# Minibinder variants against a Phytophthora AAA+ ATPase domain-containing protein

Target sequence: MEAPNDWNHGINQILADTVESTWVYAKYVVLLCGLPGAGNSVFSGFLAAGFREAIERQRNTDGTTPQVRVCGSGFHEAQANLLRGWGREMAEDDVKLSLQAADVVIIDEMHVTAADRQRIIAVVTSECARVGSEGAVVTVKLSYRDEAHALELNERSRRPLPPATVKVLFQQFAADTEVPAFTVESFAQPE

Starting binder: MKLTPVEEADLATKQRLKNAFKIAAFADKNNLTDEEQRKILRIVKKLEGRPLTYEMAVALHKAVQ

Backbone model:
Amino acid sequence: MEAPNDWNHGINQILADTVESTWVYAKYVVLLCGLPGAGNSVFSGFLAAGFREAIERQRNTDGTTPQVRVCGSGFHEAQANLLRGWGREMAEDDVKLSLQAADVVIIDEMHVTAADRQRIIAVVTSECARVGSEGAVVTVKLSYRDEAHALELNERSRRPLPPATVKVLFQQFAADTEVPAFTVESFAQPE
Amino acid sequence: MKLTPVEEADLATKQRLKNAFKIAAFADKNNLTDEEQRKILRIVKKLEGRPLTYEMAVALHKAVQ
């Protein structure tokens, strides 16, 4: 499976600024931001593969190889409706588990609002402090051309949300003034 | 036999999800209140990926009533 050219460019930029620059931090955490249908889970897979490939290219690692984990995807909001409030707590625990198990953690959740992102960043910061690791959080936003684009991608997704819900989420997403470290274009990936 | 830390995390996450769905199903079948369900979920978090049994669910329900 091949990533879109825009995604390949974005992934190369992320890698260049993180693990290819110098490994300044013991942990790197990539926080994804996107609505249903934006391709978060597929992007996470390509990004994880990119990290693993870059790590393998970085000379001899003498039997220690930094580990990469994607988390959060099993707690997708649509999939975990019965577990909505508890699902969030479990997703946060999965982030902690990932920080214990891996050196690069990709958090595959929507994170639509700044408050949602700050909540996860606080979890990351606290867990990194607890395990004695210095961590960096890198936010990657999957962008849309407009509301119609977001509605179109949602309709093509495996688990579409009601259109009214997508409109509300897009308005929150578009009103967000927080500047992400990276932005890539959202794409629907065929099954 | 020799799982990497990431592979161990993957298995633990899978079991935590299974436990959560078991509690959701148990709560529906036994008409647990929202408060009872939240109390049980906090305790089940301590399983840290170990399987939840039916006997545990019954005991937890009694404990939080």
């Amino acid at each position: 499976m091949e990533a879109p050219n825009d995604w390949n460019h974005g992934i190369n930029q992320i890698l260049a600024d993180t693990v290819e620059s110098t490994w300044v931090y013991a942990k790197y955490v990539v926080l994804l931001c996107g609505l249903p249908g934006a391709g978060n889970s597929v992007f996470s897979g390509f990004l994880a593969a990119g990290f693993r490939e870059a790590i393998e290219r970085q000379r001899n690692t003498d039997g220690t190889t930094p580990q990469v984990r994607v988390c959060g995807s099993g707690f997708h909001e649509a999939q975990a409706n019965l577990l909505r409030g508890w699902g969030r707590e479990m997703a946060e625990d999965d982030v902690k588990l990932s920080l214990q198990a891996a050196d690069v953690v990709i958090i595959d959740e929507m994170h639509v609002t700044a408050a949602d992102r700050q909540r996860i960043i606080a979890v990351v910061t606290s867990e990194c402090a607890r395990v004695g690791s210095e961590g960096a959080v890198v936010t990657v936003k999957l962008s849309y051309r407009d509301e119609a684009h977001a509605l179109e991608l949602n309709e093509r997704s495996r688990r579409p949300l009601p259109p009214a819900t997508v409109k509300v989420l897009f308005q929150q997403f578009a009103a967000d003034t927080e500047v992400p470290a990276f932005t890539v274009e959202s794409f629907a990936q065929p099954e | 036999m020799k799982l990497t830390p990431v592979e161990e995390a993957d298995l633990a996450t899978k079991q935590r999800l299974k436990n959560a769905f078991k509690i959701a199903a148990f709560a529906d079948k036994n008409n647990l209140t929202d408060e009872e369900q939240r109390k049980i979920l906090r305790i089940v978090k301590k399983l840290e990926g170990r399987p939840l049994t039916y006997e545990m669910a019954v005991a937890l329900h009694k404990a939080v009533q």

The site on the target, an AAA+ ATPase domain-containing protein from Phytophthora, combined a strand carrying Gln67 and Arg69 with a largely helical surface. There, nonpolar Phe75, Trp86, Met90, Leu97 and Ala101 lay among acidic Glu89, Asp93 and Asp94. The 65-residue binder met this site with its first two helices. All structures and mutation effects were inferred by computation rather than measured.

## Helix 2 at target Trp86, and the contact face of helix 1

What p.Leu41Glu produced was much weaker predicted binding than in the starting design. Binder Leu41, in helix 2, had rested against target Trp86, and the variant could not be placed reliably. A carboxylate was probably a poor substitute for a hydrocarbon beside the indole ring.

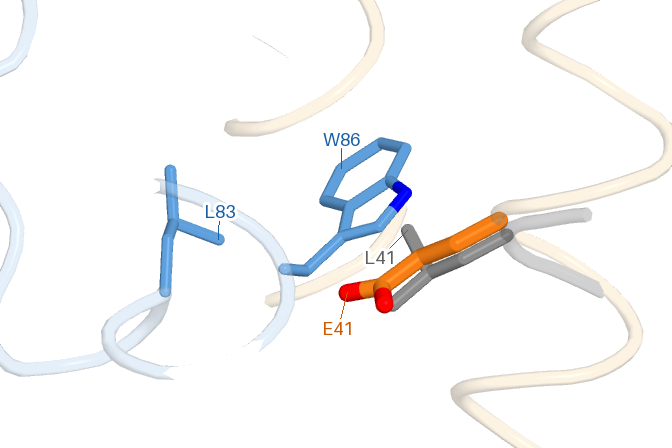
Binder p.Leu41Glu overlaid on the earlier pose, with the old side chain gray, the new one orange, and target Leu83 and Trp86 blue. Only one of the repeated predictions is pictured each time, with dashes for its possible hydrogen bonds; the text counts only contacts that most of the models share.

With p.Pro5Phe, predicted affinity for the target worsened sharply. Binder Pro5 had touched target Ala101 from the start of helix 1, and no dependable binding mode emerged after the change. The phenyl ring may have been too bulky, or proline may have helped to start the helix.

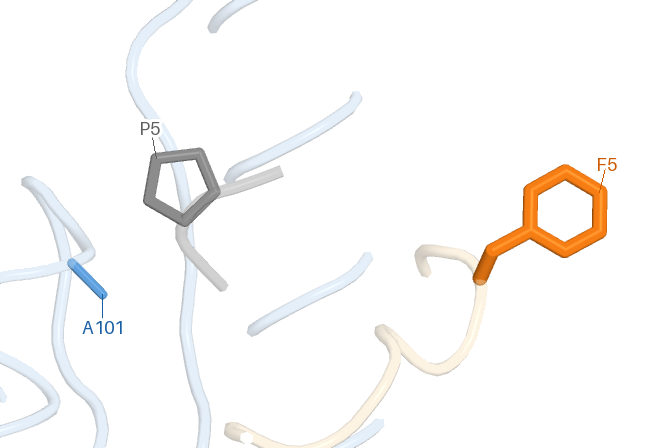
Binder p.Pro5Phe overlaid on the earlier pose, beside target Ala101.

A variant combining p.Val6Leu and p.Leu41Phe was built from the starting design and was modelled as the weaker binder. Binder Val6 had contacted target Gln67 and Arg69, while binder Leu41 had met target Trp86. Both side chains grew, but the variant's placement was uncertain, and this comparison alone could not separate their effects.

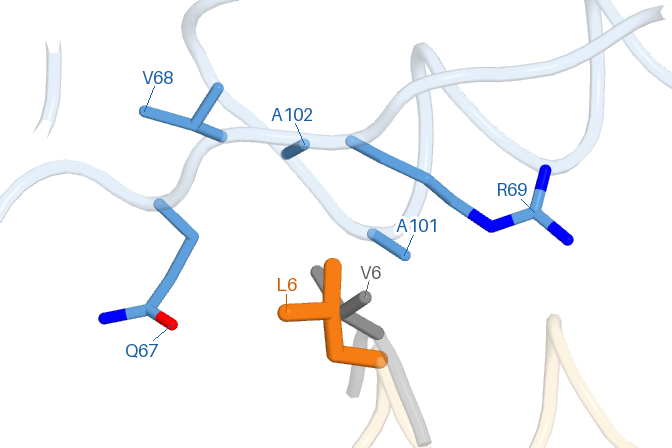
Binder p.Val6Leu near target Gln67, Val68, Arg69 and Ala101.

Consider p.Val6Asn: relative to the starting design, computed affinity was greatly lowered. Valine had laid a compact nonpolar surface against target Gln67 and Arg69, and the variant had no convincing position on the target. Asparagine is similar in size, but its amide is costly to bury and less suited to a helix, either of which could explain the loss.

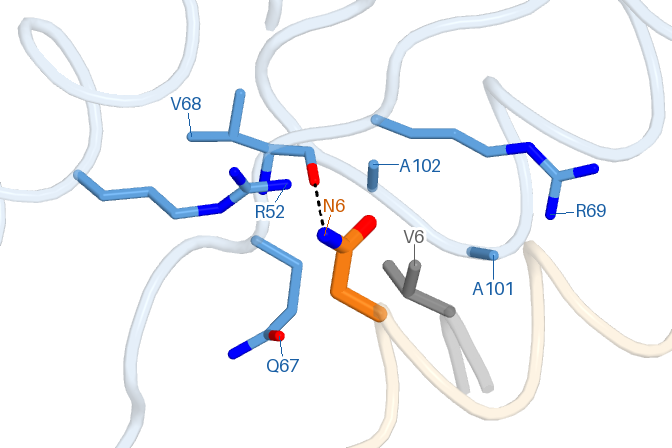
Binder p.Val6Asn near target Arg52, Gln67, Arg69 and Ala101.

For p.Ala20Thr, binding was expected to fall steeply. Binder Ala20, further along helix 1, had tucked its methyl group against target Trp86 and Met90. The new complex was too uncertain to interpret, though a branched, polar threonine plausibly crowded that spot.

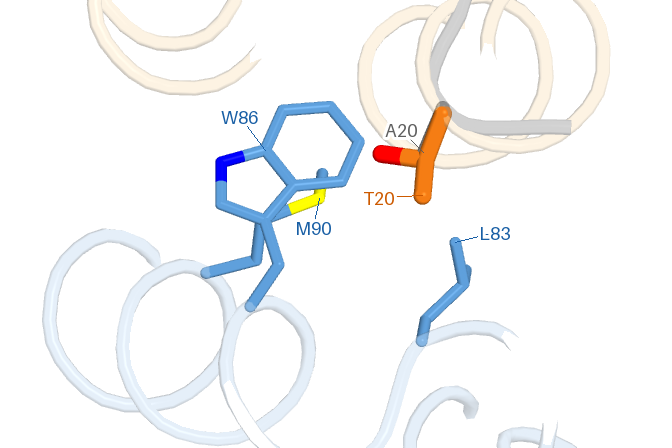
Binder p.Ala20Thr overlaid on the earlier pose, with target Leu83, Trp86 and Met90.

What p.Leu41Phe produced on its own was tighter predicted binding. Where leucine had reached only target Trp86, phenylalanine also met Glu89 and Met90, and binder Gln37 gained a hydrogen bond to target Arg84. The broader ring seemed to cover this patch more fully, which pointed to p.Val6Leu as the liability in the earlier pair. This variant became the best design so far.

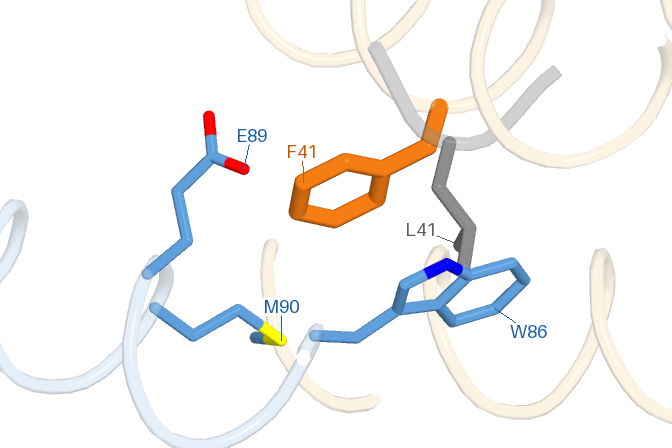
Binder p.Leu41Phe with target Trp86, Glu89 and Met90.

## Helix 1 along target Arg69 and Leu97

With p.Ala9Val added to the Phe41 design, predicted affinity worsened greatly. Binder Ala9 had sat against target Arg69 and Leu97, with its backbone hydrogen-bonded to that arginine. No trustworthy placement was found, possibly because valine's two extra methyl groups prevented so close an approach.

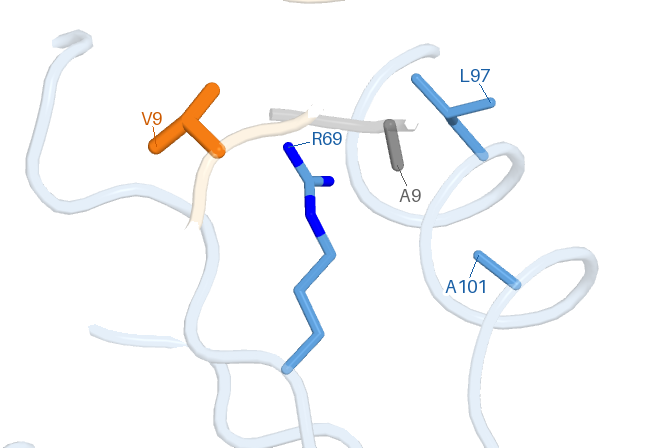
Binder p.Ala9Val overlaid on the earlier pose, with target Arg69, Leu97 and Ala101.

The p.Val6Met variant, built from the best design so far, was predicted to be much the weaker binder. Binder Val6 had nestled among target Gln67, Arg69 and Ala101, whereas methionine left the arrangement unresolved. Together with the leucine and asparagine variants, this suggested a need for a side chain both short and nonpolar.

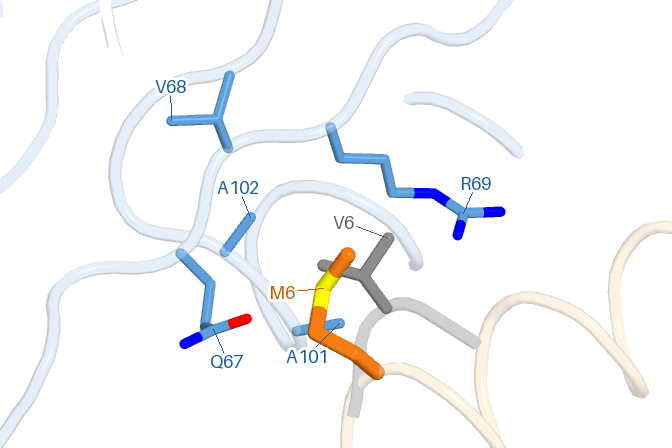
Binder p.Val6Met near target Gln67, Arg69, Ala101 and Ala102.

Consider p.Arg16Tyr: relative to the best design so far, modelled affinity was lowered substantially. Binder Arg16 had only grazed target Met90, Asp93, Asp94 and Leu97. Tyrosine lay against the first two and hydrogen-bonded to target Asp93, while binder Thr13 lost its packing against target Asp94. A positive charge near these acids may have been worth more than the closer contacts.

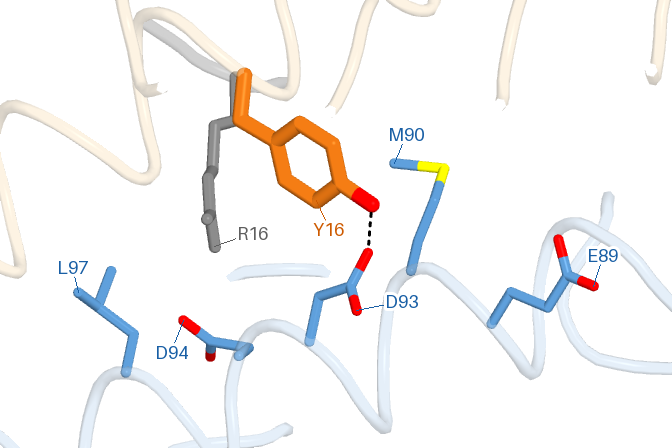
Binder p.Arg16Tyr with target Glu89, Met90, Asp93, Asp94 and Leu97.

For p.Asp10Tyr together with p.Phe41Trp, binding was expected to fall far below that of the best design so far. The first mutation removed a salt bridge to target Arg69, and the second enlarged the ring facing target Trp86, Glu89 and Met90. Lost charge pairing or crowding could have been responsible, but the variant gave no reliable geometry and neither mutation was tested alone.

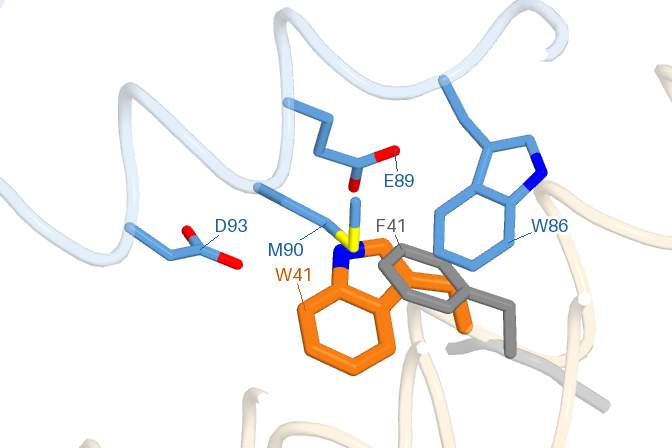
Binder p.Phe41Trp with target Trp86, Glu89, Met90 and Asp93.

## The flanks: helix 2 and the N-terminal loop

What p.Gln37Ala and p.Arg42Asp produced together was tighter predicted binding. Binder Ala37 kept the contact with target Trp86 but gave up glutamine's hydrogen bond to target Arg84. Binder Arg42 had lacked a steady partner on the target, and aspartate put a like charge near target Glu89, which would normally be unfavorable. However, binder Arg38 gained a salt bridge to that glutamate, perhaps offsetting the cost. Neither mutation could be credited separately, and both were carried forward with Phe41.

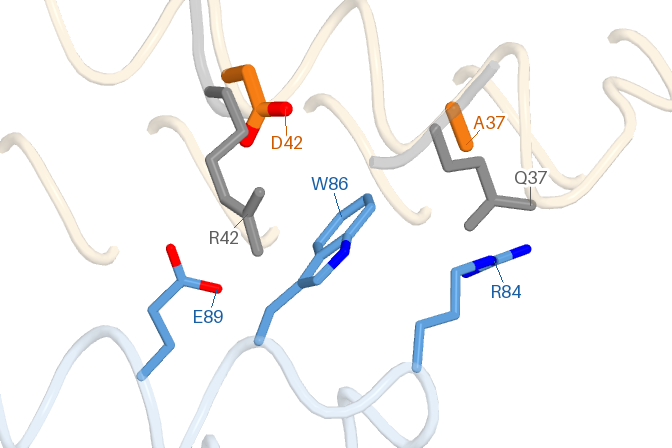
Binder p.Gln37Ala and p.Arg42Asp with target Arg84, Trp86 and Glu89.

With p.Thr4Ile added to that design, predicted affinity worsened. Binder Thr4, in the loop before helix 1, had only brushed target Gln67. Isoleucine contacted target Gln100 and Ala101 and formed a backbone-to-backbone hydrogen bond with the former. Binder Leu3 also reached target Gln67, Ala101 and Ala102, while binder Pro5 lost its contact with target Ala101. Displacing the proline may have mattered, but the contacts did not clearly explain the decline.

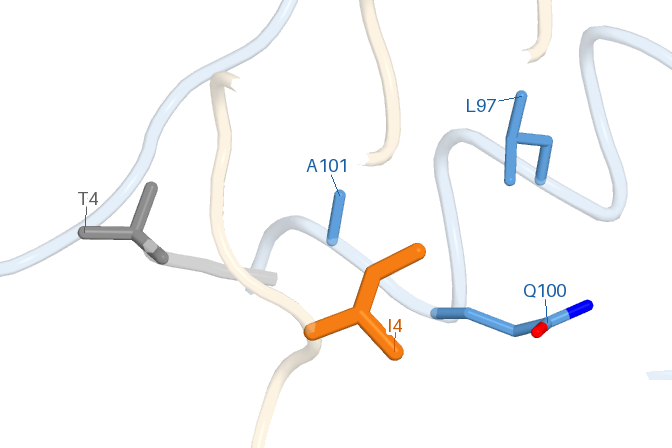
Binder p.Thr4Ile with target Leu97, Gln100 and Ala101, the earlier binder overlaid on the new pose.

The p.Ala37Trp variant was built from the best design so far and was computed to be the weaker binder. Alanine and tryptophan both touched target Trp86, so the much larger side chain found no additional partner. The contacts gave no further reason for the loss.

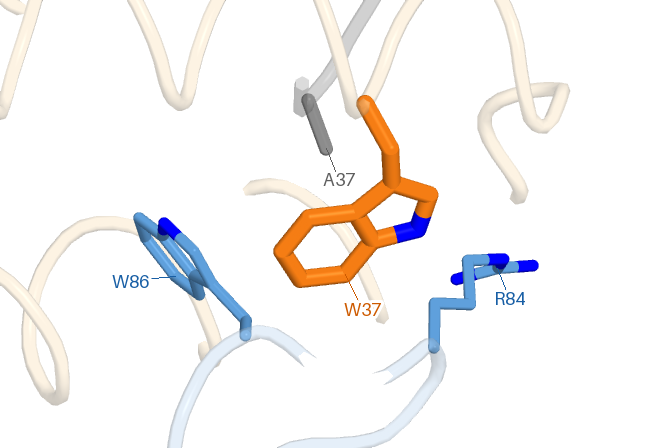
Binder p.Ala37Trp beside target Arg84 and Trp86.

## The middle of helix 1

Consider p.Ala12Ile: relative to the best design so far, predicted affinity was raised. Binder Ala12 had scarcely reached target Leu97, whereas isoleucine settled against it, probably filling a gap between nonpolar surfaces. Elsewhere, binder Ala24 gained contact with target Arg84, and binder Leu17 lost contact with target Met90. The mutation was carried forward.

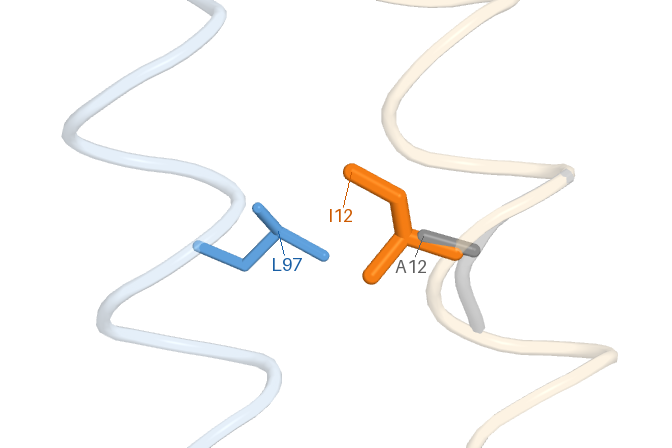
Binder p.Ala12Ile beside target Leu97.

For p.Asp10Val, binding was expected to fall relative to the Ile12 design. Valine still touched target Arg69 but could not replace the salt bridge. Binder Ala9 and Thr13 also lost their hydrogen bonds to that arginine, and Ala9 no longer lay against it. Gains by binder Val6 at target Ala101 and Ala102, and by binder Leu17 at target Met90, apparently did not compensate. The aspartate probably held the arginine in position for its other partners.

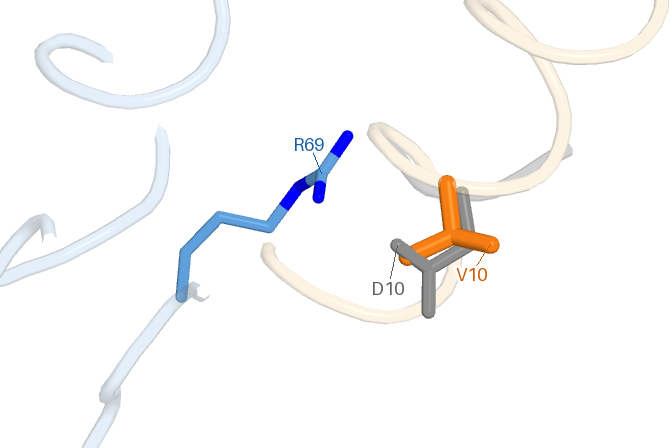
Binder p.Asp10Val beside target Arg69.

With p.Ala9Lys, modelled affinity worsened greatly against the best design so far. Lysine kept contact with target Leu97, reached target Ala101 and hydrogen-bonded to target Gln100, but the packing and backbone hydrogen bond with target Arg69 disappeared. Binder Val6 and Leu17 gained contacts with target Ala101 and Met90, respectively. As with valine here, a side chain larger than alanine seemed to spoil the close fit against the arginine.

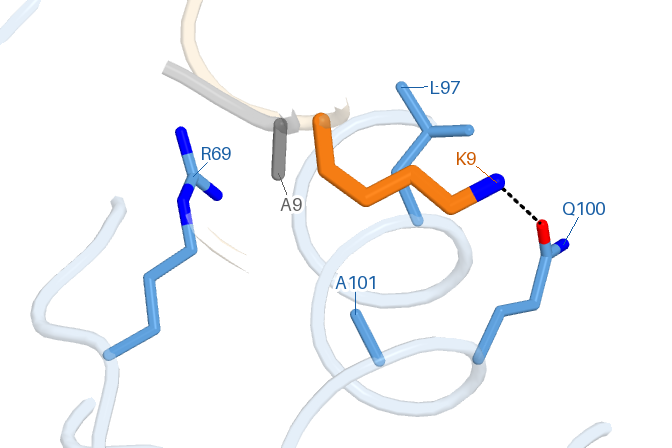
Binder p.Ala9Lys with target Arg69, Leu97, Gln100 and Ala101.

## The whole interface

The best design overall carried p.Ala12Ile, p.Gln37Ala, p.Leu41Phe and p.Arg42Asp. It was predicted to bind far better than the starting design, with a confidently modelled interface.

Final binder: MKLTPVEEADLITKQRLKNAFKIAAFADKNNLTDEEARKIFDIVKKLEGRPLTYEMAVALHKAVQ

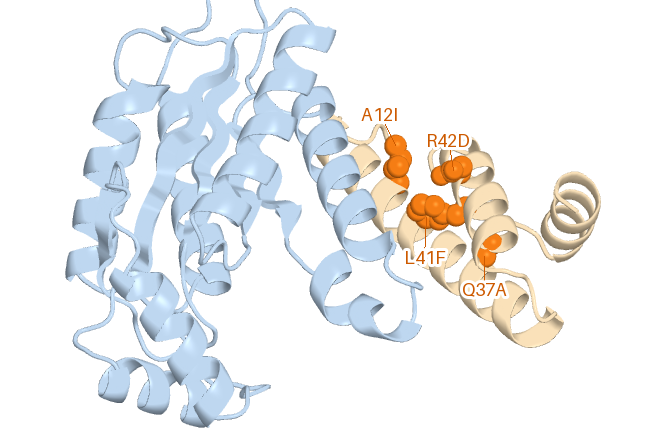
The final complex, with the target pale blue, the binder pale orange and the side chains changed from the start as orange spheres.

On helix 1, the predictions favored compact residues where the binder approached closely: Pro5 and Val6 by target Gln67, Ala9 by target Arg69, and Ala20 by target Met90. Greater nonpolar bulk suited binder Ile12, against target Leu97, and binder Phe41 on helix 2, against target Trp86 and Met90. Binder Leu17 and Phe21, never varied, covered target Phe75, Leu82 and Leu83.

The favored polar arrangement paired binder Asp10 and Thr13 with target Arg69 and kept binder Arg16, Arg38 and Lys45 near the target's acidic Glu89 and Asp93. Binder Asp28 and Asp34 formed salt bridges with target Arg84, while binder Ala37 and Asp42 were supported as a pair.

The predictions argued against enlarging binder positions 5, 6, 9 and 20, or removing the charges at 10 and 16. They also disfavored isoleucine at 4, asparagine at 6, tryptophan at 37 and glutamate at 41. New contacts were a poor trade when they cost the hydrogen bonds around target Arg69.